Interviewer: The target is a thioesterase, with this sequence: MENNIFYEGQVLWSQIDANVHLRHSAYADFCAQARSNMLNQLGLSLEEFNKRKIGPILFREELNYLREIGLDERIKVSVVITKFNSLNSRFSFRHEIFKENGVKAAVVVVDGAWMNIIERKLTNIPDEWKEIVRNIPKSEDYTEIDS

The starting minibinder is: SDDDDVVVELTVTLINDDEPDRVVRVTFTPDGSWHISGAPPGMTVTVDRLDIDRVRFTVEVDGERFTVEVDLSKIGSTIVATNDDGNELTAVVN

A model of the two together, with the target as the first chain:
């Protein structure tokens, strides 16, 4: 868990609705930020996406909301890869969002692929990017398709 | 832009529950992405993008499960799914 935390911080004021409540969409936003942080730390940045004209897209997102997060709370967000298909570069991540006291506030699972943003078509990623993906922390139930 | 977004409002009505209906919204942007907002604790929301205009929603709450497919191009449409227990999920495309 602690090795897999890629976002830690307070709720952003921009995420507060008119009733001074955290917008529930912020749970997914925290997960997206955690994914971005993780990929940056592993050497796969937005700059690399722009250079190769390849970016990730999601096909599926499952959000299990367990607890609300208050305005003054700090959170931690984990990322693990649960599936990778090296033949077509499709992937699945699991996120857990923890309140400061260790209580799990949400579980988020995403499935995604990669798109060539010029051609607007699904694509494989470069082999060097696949090696980066293989360095993502793995879930205990991780599976890989390579044939 | 925000004007090109499509918002699907999902409302769960549980017949034997005295609590307010549960509402969640899913906003789809023209670039193919979406975000989910409003889901109360105890709800699981799954968004499965089948193609550019076709999305399947699965909602689980209080032991009830609902599945509905929505055509995002049909602005103003309403779809109602009834599960095996007679409870309802209503999806409104805005």
């Amino acid at each position: 868990m602690e090795n897999n935390i890629f976002y830690e911080g307070q709720v952003l004021w921009s995420q507060i609705d008119a009733n001074v409540h955290l917008r529930h969409s912020a749970y997914a936003d925290f997960c997206a930020q955690a994914r971005s942080n993780m990929l940056n730390q592993l050497g796969l940045s937005l700059e690399e996406f722009n250079k190769r004209k390849i970016g990730p897209i999601l096909f599926r997102e499952e959000l299990n909301y367990l607890r609300e997060i208050g305005l003054d709370e700090r959170i931690k967000v984990s990322v693990v890869i649960t599936k990778f298909n090296s033949l077509n570069s499709r992937f699945s991540f699991r996120h857990e969002i923890f309140k400061e006291n260790g209580v799990k506030a949400a579980v988020v699972v995403v499935d995604g692929a990669w798109m060539n943003i010029i051609e607007r078509k699904l694509t494989n990623i470069p082999d060097e990017w696949k090696e980066i993906v293989r360095n993502i922390p793995k879930s205990e139930d991780y599976t890989e398709i390579d044939s | 832009s925000d004007d090109d977004d499509v918002v699907v409002e999902l409302t769960v009505t549980l017949i034997n529950d005295d609590e307010p209906d549960r509402v969640v919204r899913v906003t789809f942007t023209p670039d193919g992405s979406w975000h989910i907002s409003g889901a109360p604790p105890g709800m699981t929301v799954t968004v499965d993008r089948l193609d550019i205009d076709r999305v399947r929603f699965t909602v689980e709450v209080d032991g009830e499960r609902f599945t509905v497919e929505v055509d995002l191009s049909k602005i103003g449409s309403t779809i109602v799914a009834t599960n095996d227990d007679g409870n309802e999920l209503t999806a409104v495309v805005n």

Designer: Every structure and effect here is a computed prediction, not a measurement.

Interviewer: The first trial is T46->I, on the binder's fourth strand, where threonine rests against target R60 and E62. Which way does it push predicted binding?

Designer: Upward, so this becomes the template, our best design so far. I46 touches the same pair, and binder H35 gains contact with target S25. Isoleucine suits a strand and probably covers the carbon stems of those charged side chains better.

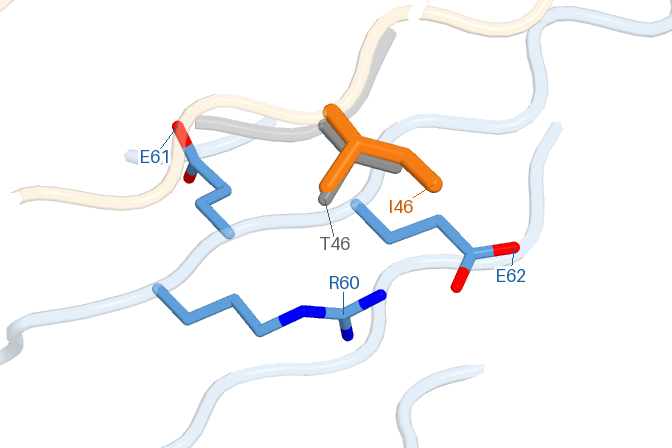
T46->I beside target R60, E61 and E62, with the old side chain gray, the new one orange and target residues blue. Throughout, dashed lines are the polar contacts of just the one model drawn; the text goes by what most predictions agree on, which may be fewer bonds.

Interviewer: Next come D2->P, in a loop without lasting target contact, and V45->F, whose backbone pairs with target L63. Do they strengthen the modelled hold?

Designer: Yes, and both enter the template. Their contacts are unchanged, but binder D48 gains a salt bridge to target R60. That may help, though neither mutation can be credited alone.

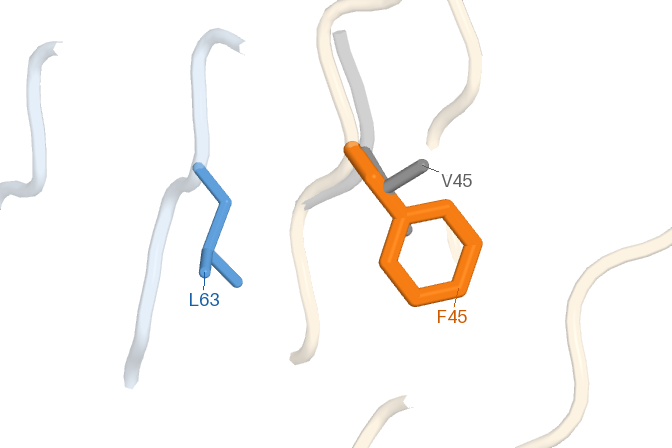
V45->F beside target L63.

Interviewer: W34, on the third strand, lies against target L58 through E61 and hydrogen-bonds to E61; F45 pairs with target L63. True or false: W34->V with F45->V changes predicted binding very little.

Designer: False; it deteriorates sharply, leaving no reliable pose. Valine already served at 45, so I suspect the loss of tryptophan's broad ring.

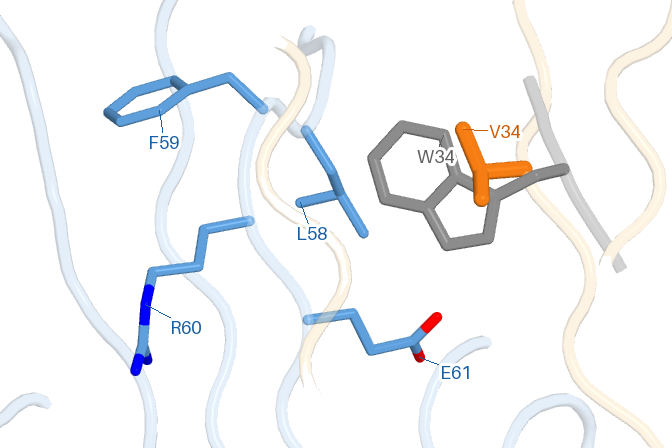
W34->V laid onto the template's pose, with target L58, F59, R60 and E61.

Interviewer: Binder D48 has that salt bridge, and R49 lies against target F59, pairing with its backbone. What is the expected effect of D48->N with R49->S?

Designer: Much weaker binding, with no dependable placement. Losing either the acid's charge or arginine's long stem could be responsible.

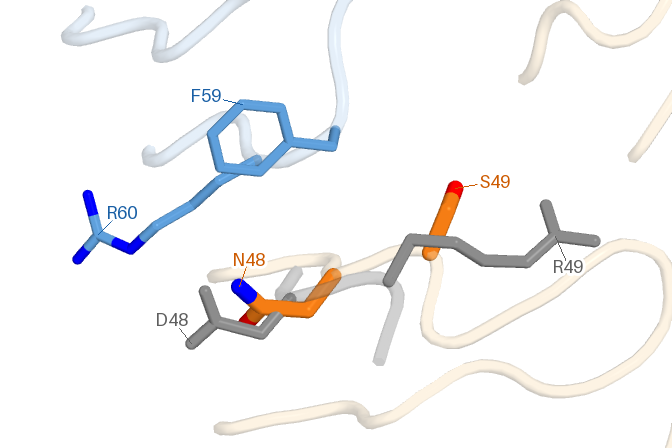
D48->N and R49->S beside target F59 and R60.

Interviewer: Loop residue A39 touches target Y65 and makes a backbone hydrogen bond to H24; binder V47 pairs with target E61. Would dropping A39->I with V47->F mean missing a better binder?

Designer: No, drop it; predicted binding falls steeply and the pose becomes uncertain. Either larger side chain might crowd the interface.

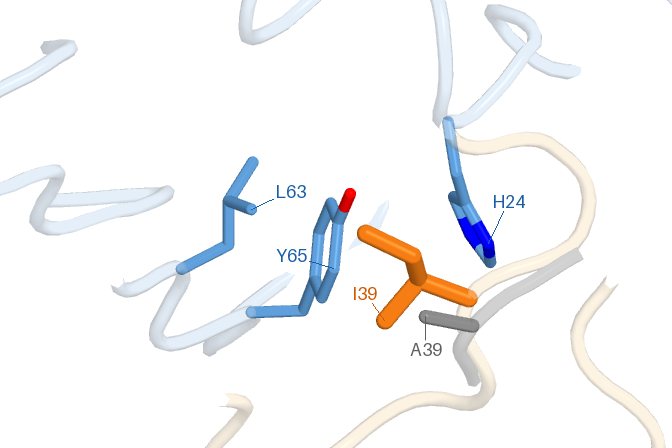
A39->I laid onto the template's pose, with target H24, L63 and Y65.

Interviewer: Binder H35 touches and hydrogen-bonds to target S25, while D48 bridges to R60. Where do H35->F and D48->K send predicted binding?

Designer: Downward. F35 loses steady contact, and K48 still touches R60 but without the salt bridge. Phenylalanine's ring lacks histidine's polar nitrogens, and lysine puts like charges together, so both may cost something.

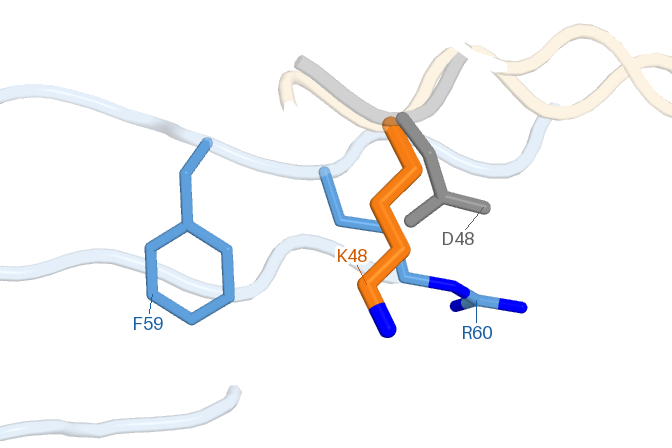
D48->K beside target F59 and R60.

Interviewer: Does A39->V alone, at that loop contact with target H24 and Y65, tighten the computed grip?

Designer: No, it stays roughly where it was, and the template keeps alanine. V39 retains both contacts, although binder M43 loses its backbone bond to Y65. A little extra bulk seems tolerable.

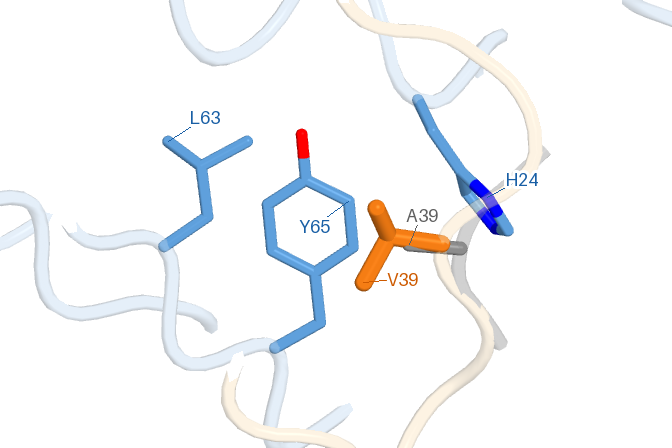
A39->V beside target H24, L63 and Y65.

Interviewer: Binder I46 rests on target R60 and E62. True or false: I46->Y makes little predicted difference.

Designer: False; binding is far worse, and the model cannot place the binder confidently. The large ring probably fits poorly where compact, branched side chains sit well.

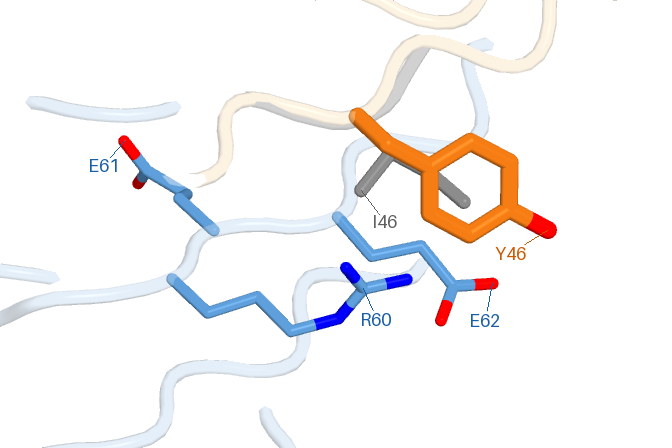
I46->Y beside target R60, E61 and E62.

Interviewer: What should we expect from M43->Y, whose backbone pairs with target Y65, together with I46->G, again over R60 and E62?

Designer: A large predicted loss. Y43 keeps the pairing, but G46 only grazes target E61 and E62. Glycine removes the packing and may loosen the strand, though tyrosine could share the blame.

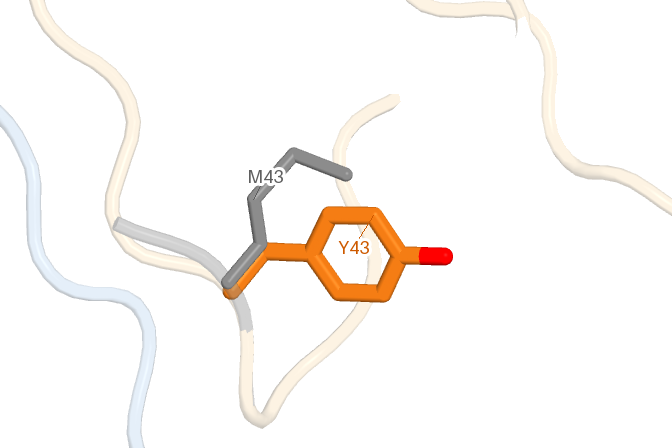
M43->Y, with no target residue near enough to draw.

Interviewer: Loop residue P40 only brushes target H24 and Y65, so I'm tempted to skip P40->E. Would I miss a better binder?

Designer: Yes, keep it; predicted binding improves, making this the template. E40 brushes the same residues, so contacts don't explain the gain. Removing proline might let the loop relax.

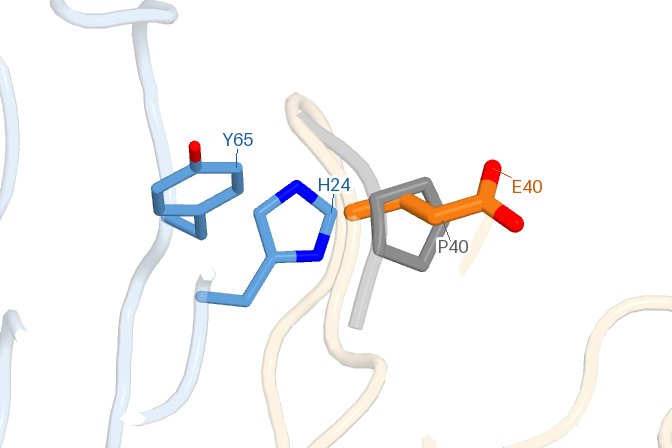
P40->E beside target H24 and Y65.

Interviewer: In this template, I36 skims target S25 and E61, and D48 touches R60 without the salt bridge. Which way do I36->S and D48->Y move the prediction?

Designer: Toward weaker binding. S36 hydrogen-bonds to target H24 and pairs with the S25 backbone, and Y48 lies against F59 and R60. But binder W34 loses its packing against R60 and E61, which may outweigh those additions.

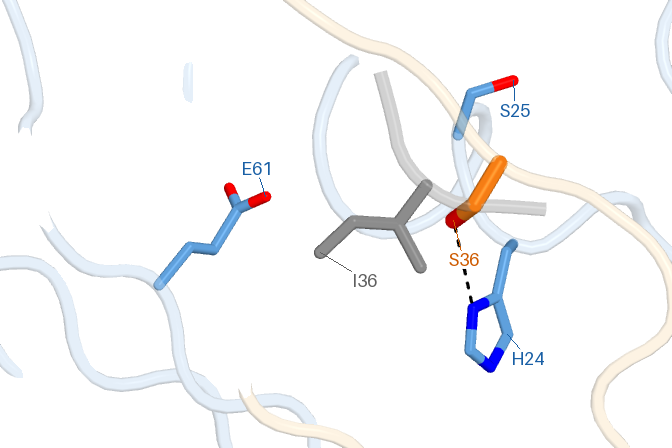
I36->S beside target H24, S25 and E61.

Interviewer: Binder W34 spans target L58 through E61, and S37 scarcely reaches S25. Do W34->F and S37->T strengthen predicted binding?

Designer: No, it gets much weaker, although T37 settles against S25 and binder P41 gains target H24. F34 touches only F59 and E61, without the hydrogen bond. Both trials replacing tryptophan fare badly, suggesting its size and ring NH matter, though neither isolates it.

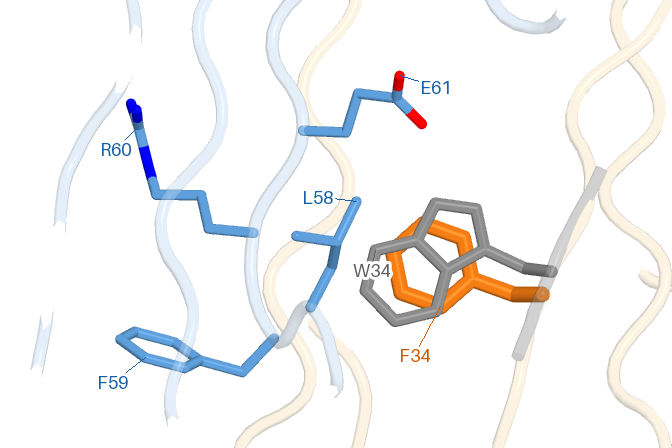
W34->F beside target L58, F59, R60 and E61.

Interviewer: Loop residue P41 sits against target Y65 and E68, and F45 pairs with L63. True or false: P41->V with F45->V barely changes computed binding.

Designer: False; it improves, and both join the template. V41 lies along target loop residues L66, R67 and E68, while V45 keeps the pairing. The new loop fit is a plausible reason, but restoring valine at 45 may contribute.

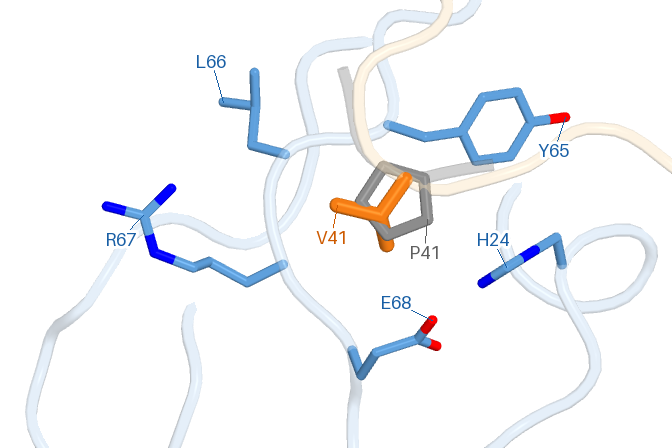
P41->V beside target H24, Y65, L66, R67 and E68.

Interviewer: Binder V45 pairs with target L63, and I46 covers R60 and E62. What is expected of V45->I with I46->V?

Designer: Essentially no effect, so the template stands. The contacts persist, probably because both residues remain branched, hydrophobic strand formers.

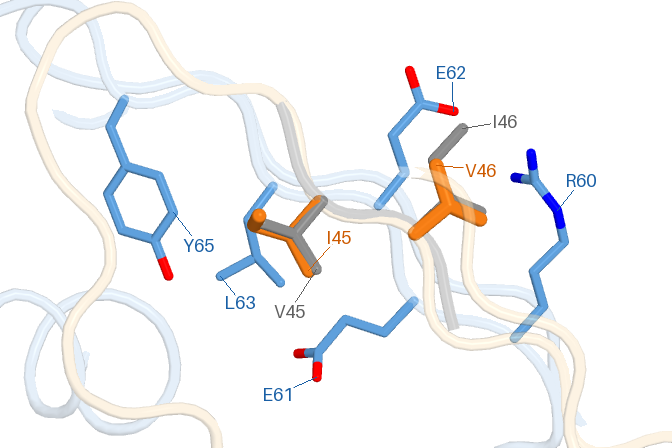
V45->I and I46->V beside target R60, E61, E62, L63 and Y65.

Interviewer: Binder D48 still touches target R60. Would leaving out D48->N, this time alone, cost us a better binder?

Designer: No, it is predicted to bind about the same, and aspartate stays. N48 also touches R60, so the charge seems dispensable here. That casts suspicion on R49->S in the earlier pair, although that template had the salt bridge.

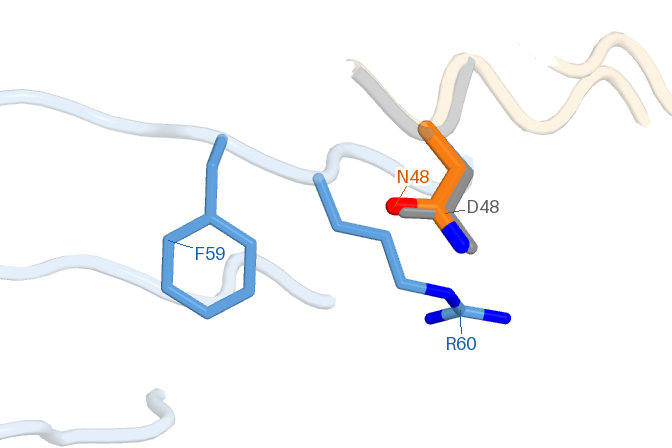
D48->N beside target F59 and R60.

Interviewer: Binder I36 now rests on target L63, and I46 on R60 and E62. In which direction do I36->M and I46->V push predicted binding?

Designer: Downward, though both keep their partners, so contacts offer no explanation. V46 was tolerated alongside I45, which tentatively implicates the flexible, unbranched methionine.

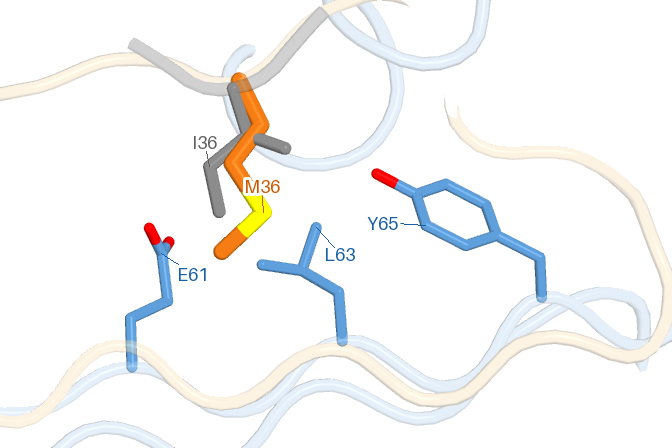
I36->M beside target E61, L63 and Y65.

Interviewer: Which design comes out best overall?

Designer: The template made by P41->V and F45->V. It differs from the start by D2->P, P40->E, P41->V and T46->I, and is predicted to bind far better, with a confidently modelled interface.

Its sequence is: SPDDDVVVELTVTLINDDEPDRVVRVTFTPDGSWHISGAEVGMTVIVDRLDIDRVRFTVEVDGERFTVEVDLSKIGSTIVATNDDGNELTAVVN

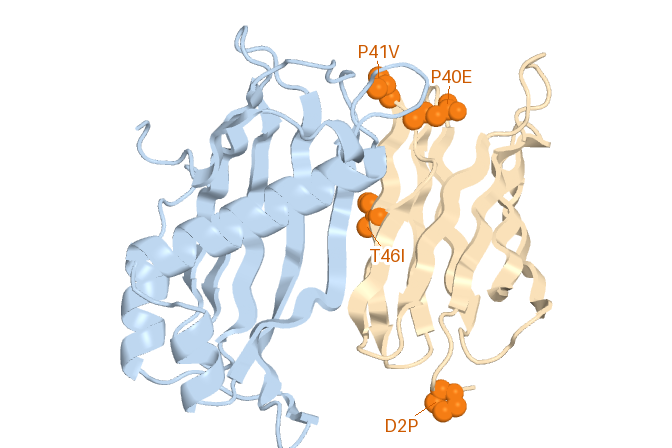
The final complex, with the target pale blue, the binder pale orange and side chains that differ from the start as orange spheres.

Interviewer: What does this target want from a binder?

Designer: The predictions favor a strand running alongside the target's own, with binder G42, M43, V45, V47 and R49 making backbone bonds to target Y65, L63, E61 and F59, and binder T44 hydrogen-bonding to target N64. They favor tryptophan at 34 across target L58 through E61, a branched hydrophobic residue at 46 over R60 and E62, and isoleucine at 36 against L63. The best binder loop has a small residue at 39, glutamate at 40 and valine at 41, the last against target L66 through E68. Position 48 accepts aspartate or asparagine.

Avoid tyrosine at 46. On evidence from paired mutations, also avoid glycine there, smaller residues at 34 or 49, lysine or tyrosine at 48, replacing H35 or I36, and enlarging 39 and 47 together.